The target is an L7Ae/L30e/S12e/Gadd45 family ribosomal protein from Negativibacillus.

Target sequence: MSSQQQISLLSLARRAGKLVLGFDRVAEALRDGKGKGVFCTADLSEKSRKELSFTAQKYGMQPVVLAVTMDQVQHACGKRSGVIALCDEGFSKKLSQLSQLPQDPVS

Starting minibinder: DEEDDDDDDDEEIRFILEIFAEILDDYLSQGDESEDEERIEEMYRIFADVLRDMGNEEAVDELERLFNEYMNS

Structure prediction before any mutation:
Amino acid sequence: MSSQQQISLLSLARRAGKLVLGFDRVAEALRDGKGKGVFCTADLSEKSRKELSFTAQKYGMQPVVLAVTMDQVQHACGKRSGVIALCDEGFSKKLSQLSQLPQDPVS
Amino acid sequence: DEEDDDDDDDEEIRFILEIFAEILDDYLSQGDESEDEERIEEMYRIFADVLRDMGNEEAVDELERLFNEYMNS
């Protein structure tokens, strides 16, 4: 349920021109001050999470872990990535709220 | 003809309208001026295109009502 809403929000953000995908592009958006929120997929590797956390910390941010996978991002947004930035405060706030909902573990 | 759609489309349409309303409310709370109007108009066009692609004229009308209410406040 919450993963479907997260994907819908990402698709809307992409159409609005507020979605950034890929580690290098996300890092650039944060450096330029355009990134308002940083997120990663549930299946991002531990090494990549640590690198993203380190980079985001330089700009006073912490990545929020989503319930979605890189395959779901590719399907909804057209590019496979485990690293995401949103360049609009409204979209970023809503996505963070959706990610705070309890995640159901796969039984 | 997308007549074999089920209730999932109605739920997604409500979610889309809810997001738009929350963005409007956030901008109204900030009290900013001309920059907010340009952003809201751009988002209105994008959201309207999404709803039109889904074929729900009532949702497009509701989005327009929300947008007009903001612009007339």

All structures here were computed rather than measured, so every effect on binding is a prediction.

## Step 1: F15T+I19R+F47Y

The binder with F15T+I19R+F47Y was predicted to bind far worse than the starting design. In its first helix, F15 had rested against target Q5 and S8, and I19 against target L9. In its second, F47 had met target F91. The variant could not be placed reliably, so its contacts are unknown. Losing a ring and adding polar groups to a largely greasy interface may both have been costly.

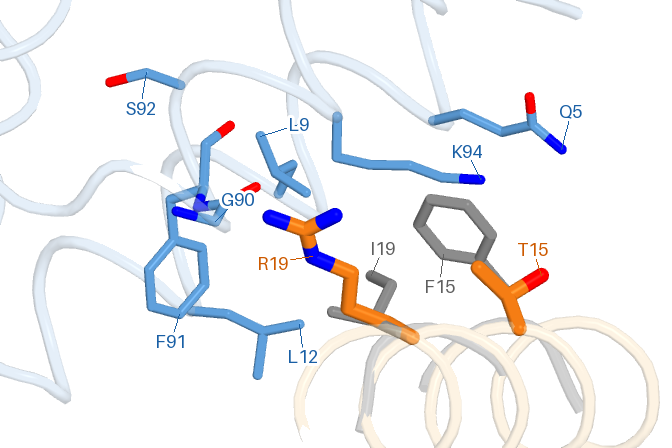
F15T+I19R laid onto the earlier pose near target Q5, L9, L12, F91 and K94, with old side chains in gray, new ones in orange and target residues in blue. In every panel, a dashed line is a polar contact in that particular model; the text counts only contacts that most of the models share.

## Step 2: E22L+E42L

Swapping in two leucines, E22L+E42L, was expected to hurt. Binder E22 had lain along target K94 and formed a salt bridge with it, while binder E42 had no lasting contact. No dependable pose emerged. Leucine cannot pair with a lysine's charge, which makes the lost bridge the likelier cause.

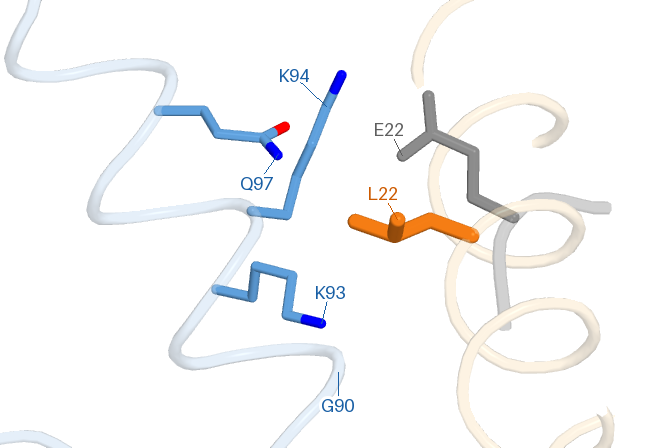
E22L beside target G90, K93, K94 and Q97.

## Step 3: F15I+I19A+D26N

The combination F15I+I19A+D26N was computed to be unfavorable. It shrank the binder side chains facing target Q5, S8 and L9, and neutralized an aspartate that had only grazed target K93. The pose was uncertain. Less hydrophobic coverage is a plausible explanation, but no single swap could be blamed.

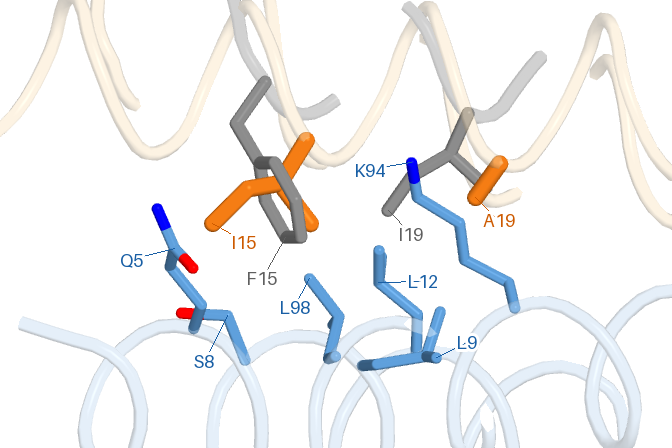
F15I+I19A near target Q5, S8, L9, L12, K94 and L98.

## Step 4: I46N

On its own, I46N was predicted to weaken binding. I46, in the binder's second helix, had sat against target R15 and A16, and without it the binder found no convincing placement. Asparagine offers a polar amide in place of branched hydrocarbon, probably a poor match for alanine's methyl group and arginine's carbon stem.

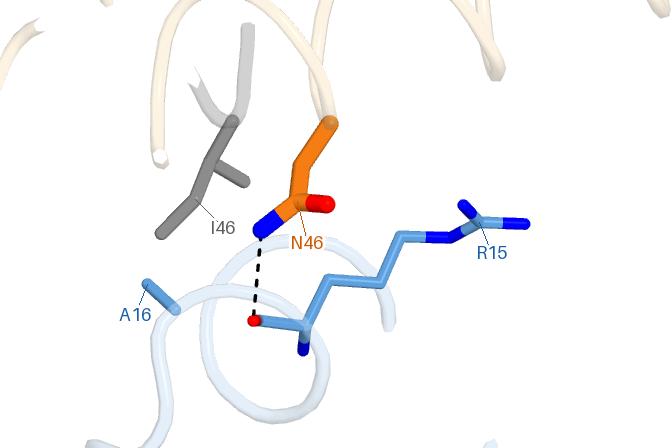
I46N next to target R15 and A16.

## Step 5: F15L+E42Q

F15L+E42Q was expected to hurt relative to the starting design, still the best design so far. Binder E42 had no regular partner, whereas binder F15 had covered target Q5 and S8. The variant's pose was unresolved, but leucine may be unable to replace the ring's broad face even though it is also hydrophobic.

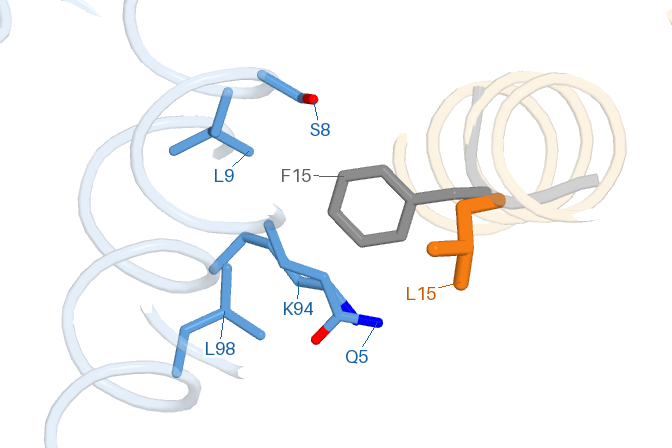
F15L laid onto the earlier pose near target Q5, S8, L9, K94 and L98.

## Step 6: E22D+G31F+I46T

With E22D+G31F+I46T, the binder was predicted to bind better, and all three swaps were carried forward. The shorter D22 kept the salt bridge to target K94, and T46 still met target R15 and A16. Unlike asparagine, threonine retains isoleucine's branching and a methyl group, which may explain why it fit. Binder F31, in a loop, had no consistent contact.

Elsewhere, binder E12 gained a hydrogen bond to target S8, binder D26 settled against target K93, and binder M43 reached target D88. The improvement belonged to the set as a whole.

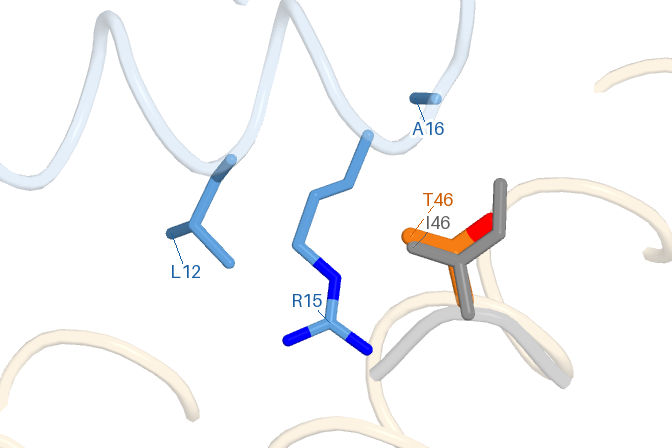
I46T facing target L12, R15 and A16.

## Step 7: D26T

The single swap D26T was computed to be favorable and joined the best design so far. In the binder's first helix, D26 had formed a salt bridge with target K93 but also sat close to the negative charge of target E89. Neutral T26 gave up the bridge and nestled against target E89 and G90. Binder I16 also gained contact with target L12, while binder M43 lost target D88. Relief from repulsion and a closer fit apparently outweighed the lost charge pair.

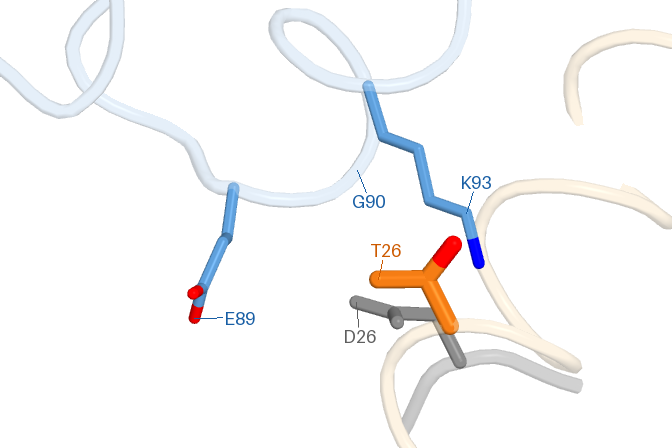
D26T among target E89, G90 and K93.

## Step 8: E18D+Y27N+M43L

Predicted binding was worse with E18D+Y27N+M43L. Binder E18 had been forming a salt bridge with target K94, and binder Y27 had both leaned on target D88 and hydrogen-bonded to it. Neither shorter replacement held a contact, and binder T26 lost target G90. L43 still met target F91 as methionine had, so lost reach at positions 18 and 27 seems the more likely problem.

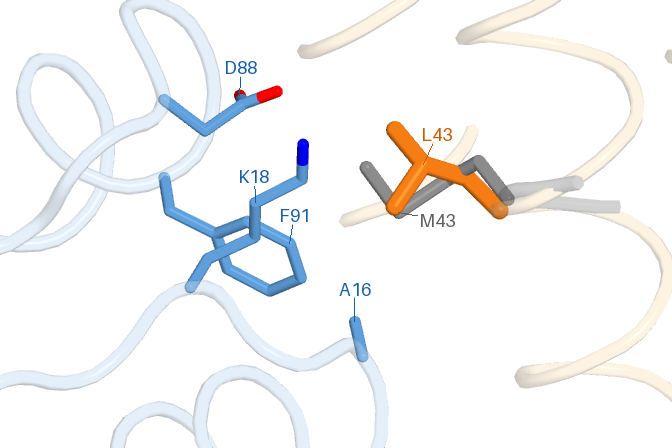
M43L near target A16, K18, D88 and F91.

## Step 9: F15T+I19W+T46E

F15T+I19W+T46E was expected to hurt badly. Binder F15 had by now spanned target Q5, S8, K94 and L98, but T15 only brushed Q5. The bulky W19 spread over much of that vacated surface and kept target L9 and L12, though it lost isoleucine's contact with target F91.

Binder E46 touched target A16 but no longer R15, despite the opposite charge, and binder Q30 lost a hydrogen bond to target E89. Tryptophan's broad reach did not make up for the combined losses.

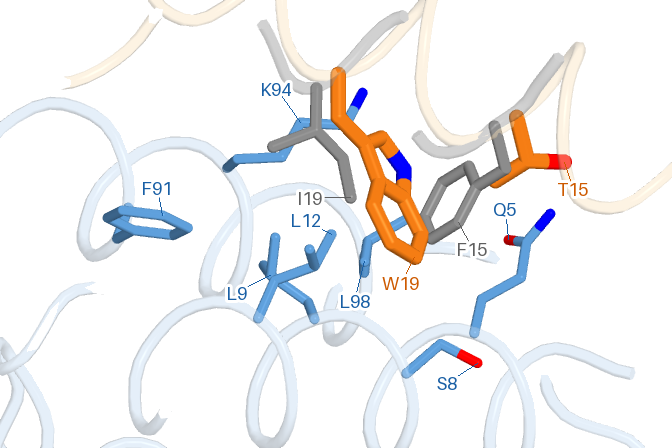
I19W+F15T against target Q5, S8, L9, L12, F91, K94 and L98.

## Step 10: D6R+I19S+D53E

The variant D6R+I19S+D53E was predicted to bind better and became the best design so far. Binder I19 had contacted target L9, L12, F91 and K94, whereas little S19 only skimmed L9 and K94. Binder F15 picked up target L9, and binder I16 loosened from target L12. In the second helix, E53 kept aspartate's salt bridge to target R15, while loop residue R6 had no stable partner.

These contacts do not readily explain the gain. Serine may have made room for F15, or the longer glutamate may have paired more comfortably.

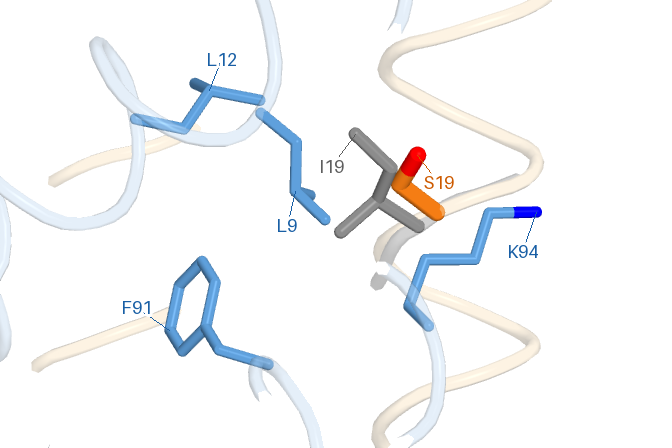
I19S near target L9, L12, F91 and K94.

## Step 11: E37K+M43T

Two swaps in the binder's second helix, E37K+M43T, were expected to help, and both were kept. Position 37 had no persistent target contact before or after. M43 had pressed against target F91, which T43 touched only lightly. The contacts leave this result unexplained, although reducing the binder's large negative charge could have contributed.

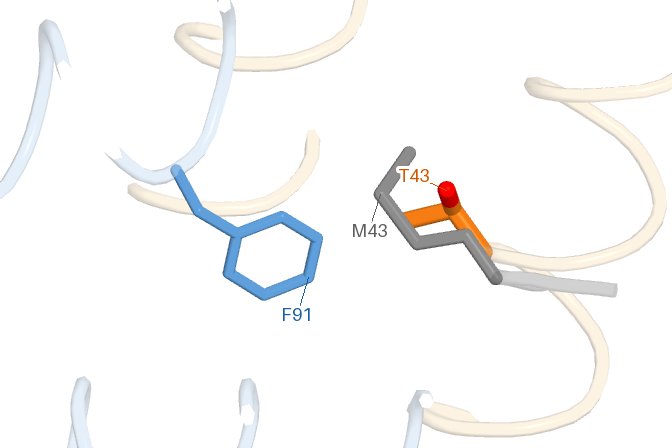
M43T beside target F91.

## Step 12: F15Y+S19L+R39Y

F15Y+S19L+R39Y was computed to be strongly unfavorable. Binder F15 had occupied the patch formed by target Q5, S8, L9 and L98, with S19 close by, and binder R39 had grazed target D88 and E89. The variant had no trustworthy pose. An added hydroxyl at 15 and more bulk at 19 might have crowded the patch, while R39Y removed a positive charge near target acids.

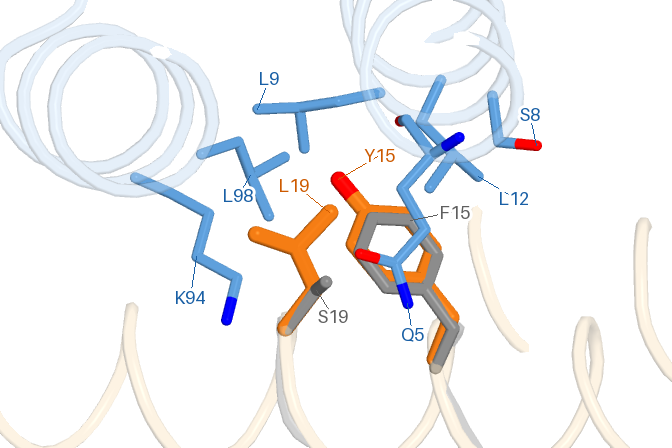
F15Y+S19L laid onto the earlier pose near target Q5, S8, L9, L12, K94 and L98.

## Step 13: D8A

D8A left predicted binding about the same and was not kept. Neither aspartate nor alanine engaged the target from this spot early in the binder's first helix, so there was little to gain or lose.

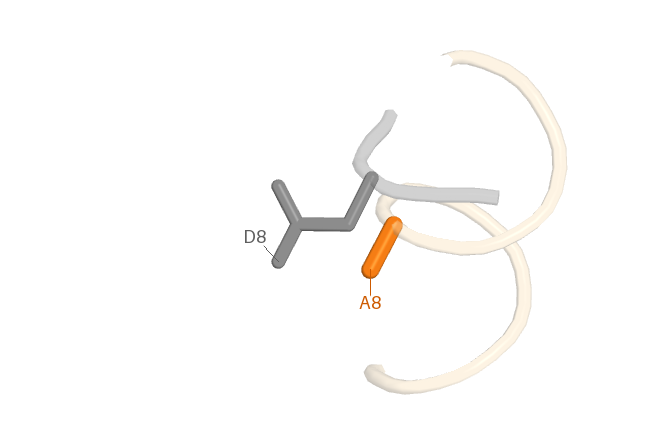
D8A, with no target residue close enough to be drawn.

## Step 14: R39W+T43Q

The pair R39W+T43Q was predicted to bind much worse. Binder W39 lay against target D88, where arginine had only skirted D88 and E89. Binder Q43 brushed target A16 as well as F91, and the whole binder shifted. A large neutral ring beside an acidic loop residue, or a polar amide beside F91, may have disturbed the fit.

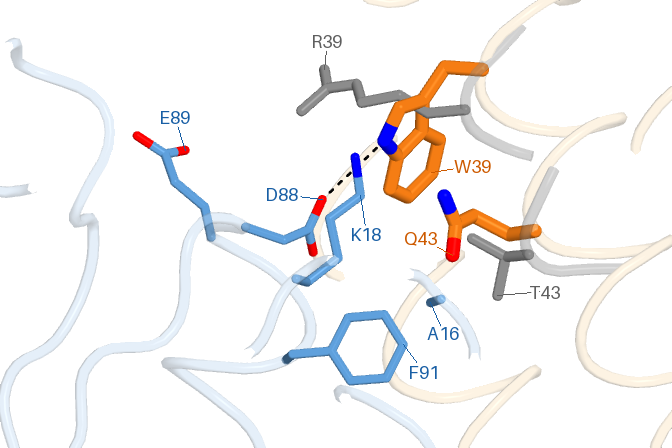
R39W+T43Q near target A16, K18, D88, E89 and F91.

## Step 15: F15L+I16L

Introducing F15L+I16L was expected to hurt. Binder L15 kept target Q5 and L98 but lost the ring's contacts with S8 and L9. Binder L16 sat more firmly on target L12, and target K94 gained a salt bridge from binder E18 and closer contact with binder S19. Those additions did not compensate, again suggesting that the phenylalanine mattered.

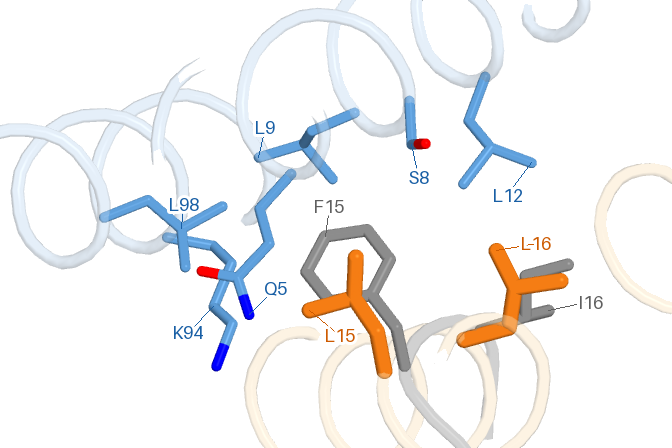
F15L+I16L facing target Q5, S8, L9, L12, K94 and L98.

## Step 16: S29E+D49A

S29E+D49A was computed to be roughly neutral and was left behind. Binder E29 formed a salt bridge with target K93, where serine had made no regular contact. Binder position 49 only skimmed target R15, with either side chain. The new bridge may have been worth little, or losing an acid near R15 may have offset it.

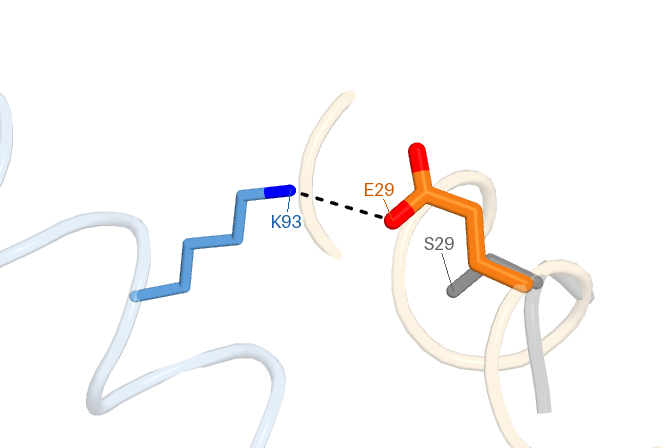
S29E beside target K93.

## Step 17: S29E+Q30E

With S29E+Q30E, predicted binding was essentially unchanged, and neither swap was retained. Binder E29 again bridged to target K93, and binder E42 gained a bridge to target K18. In the binder's loop, however, E30 largely lost glutamine's contact with target E89, perhaps because like charges repel. Extra salt bridges brought no net benefit.

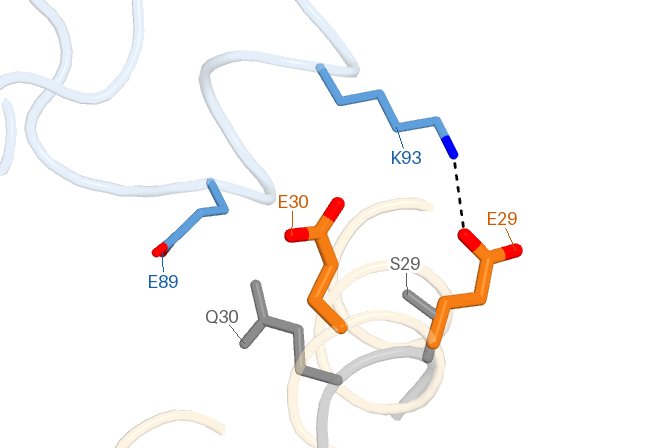
Q30E+S29E near target E89 and K93.

## Step 18: S19R+I23L

S19R+I23L was predicted to bind far worse. Binder S19 had sat lightly by target L9 and K94, and binder I23 had fitted against target G90 and F91. No reliable pose was found. Arginine would bring bulk and positive charge between a leucine and a lysine, and leucine's different branching may also have spoiled the fit at 23.

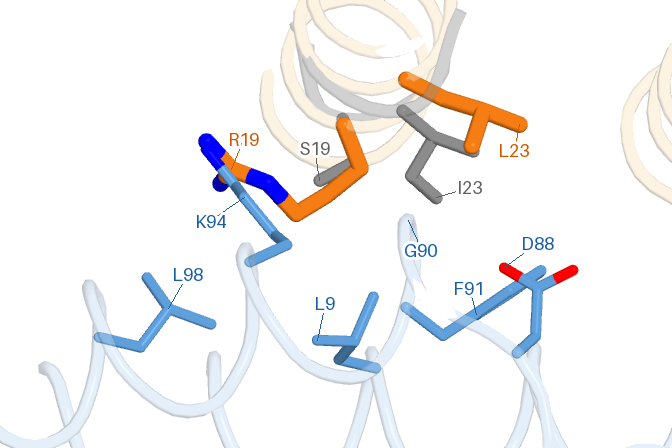
I23L+S19R laid onto the earlier pose near target L9, D88, G90, F91, K94 and L98.

## The resulting design

The best design overall came from step 11 and carried D6R+I19S+E22D+D26T+G31F+E37K+M43T+I46T+D53E. It was predicted to bind far better than the starting design, with a confidently modeled interface.

Final sequence: DEEDDRDDDDEEIRFILESFADILDTYLSQFDESEDKERIEETYRTFADVLREMGNEEAVDELERLFNEYMNS

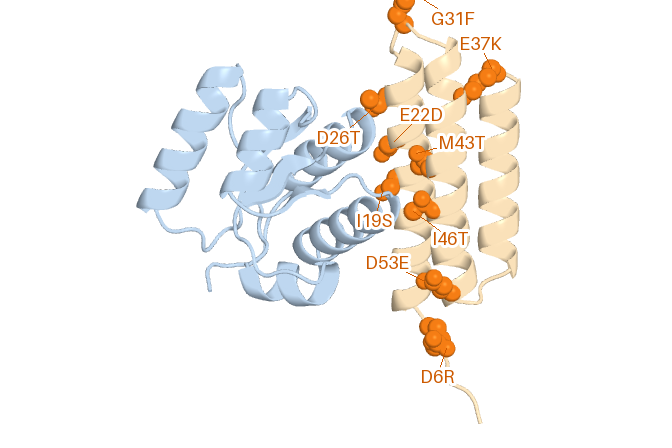
The whole final complex, with the target in pale blue, the binder in pale orange and side chains that differ from the start as orange spheres.

## What this target wants

The predictions favor a hydrophobic center: binder F15 over target Q5, S8, L9 and L98, I23 against target G90 and F91, F47 against target L12 and F91, and V50 against target L12 and R15. Every variant that replaced F15 fared worse, although each carried other swaps too. At binder position 46, branched threonine or isoleucine suited target R15 and A16, while asparagine alone was unfavorable.

Around that center, the models favor acids at binder 22 and 53, paired with target K94 and R15, and hydrogen bonds from binder E12 to target S8 and from binder Y27 to target D88. Near target E89 they favor neutral side chains, most clearly T26 and more tentatively Q30.

The predictions argue against an acid at binder 26, removing the acid at 22, or shortening Y27. They also caution against arginine or tryptophan at 19 and aromatic rings at 39, though these were only tried in combination. Small residues at 19 and 43 were compatible with the best predicted binding, and adding contacts or peripheral salt bridges was no guarantee of improvement.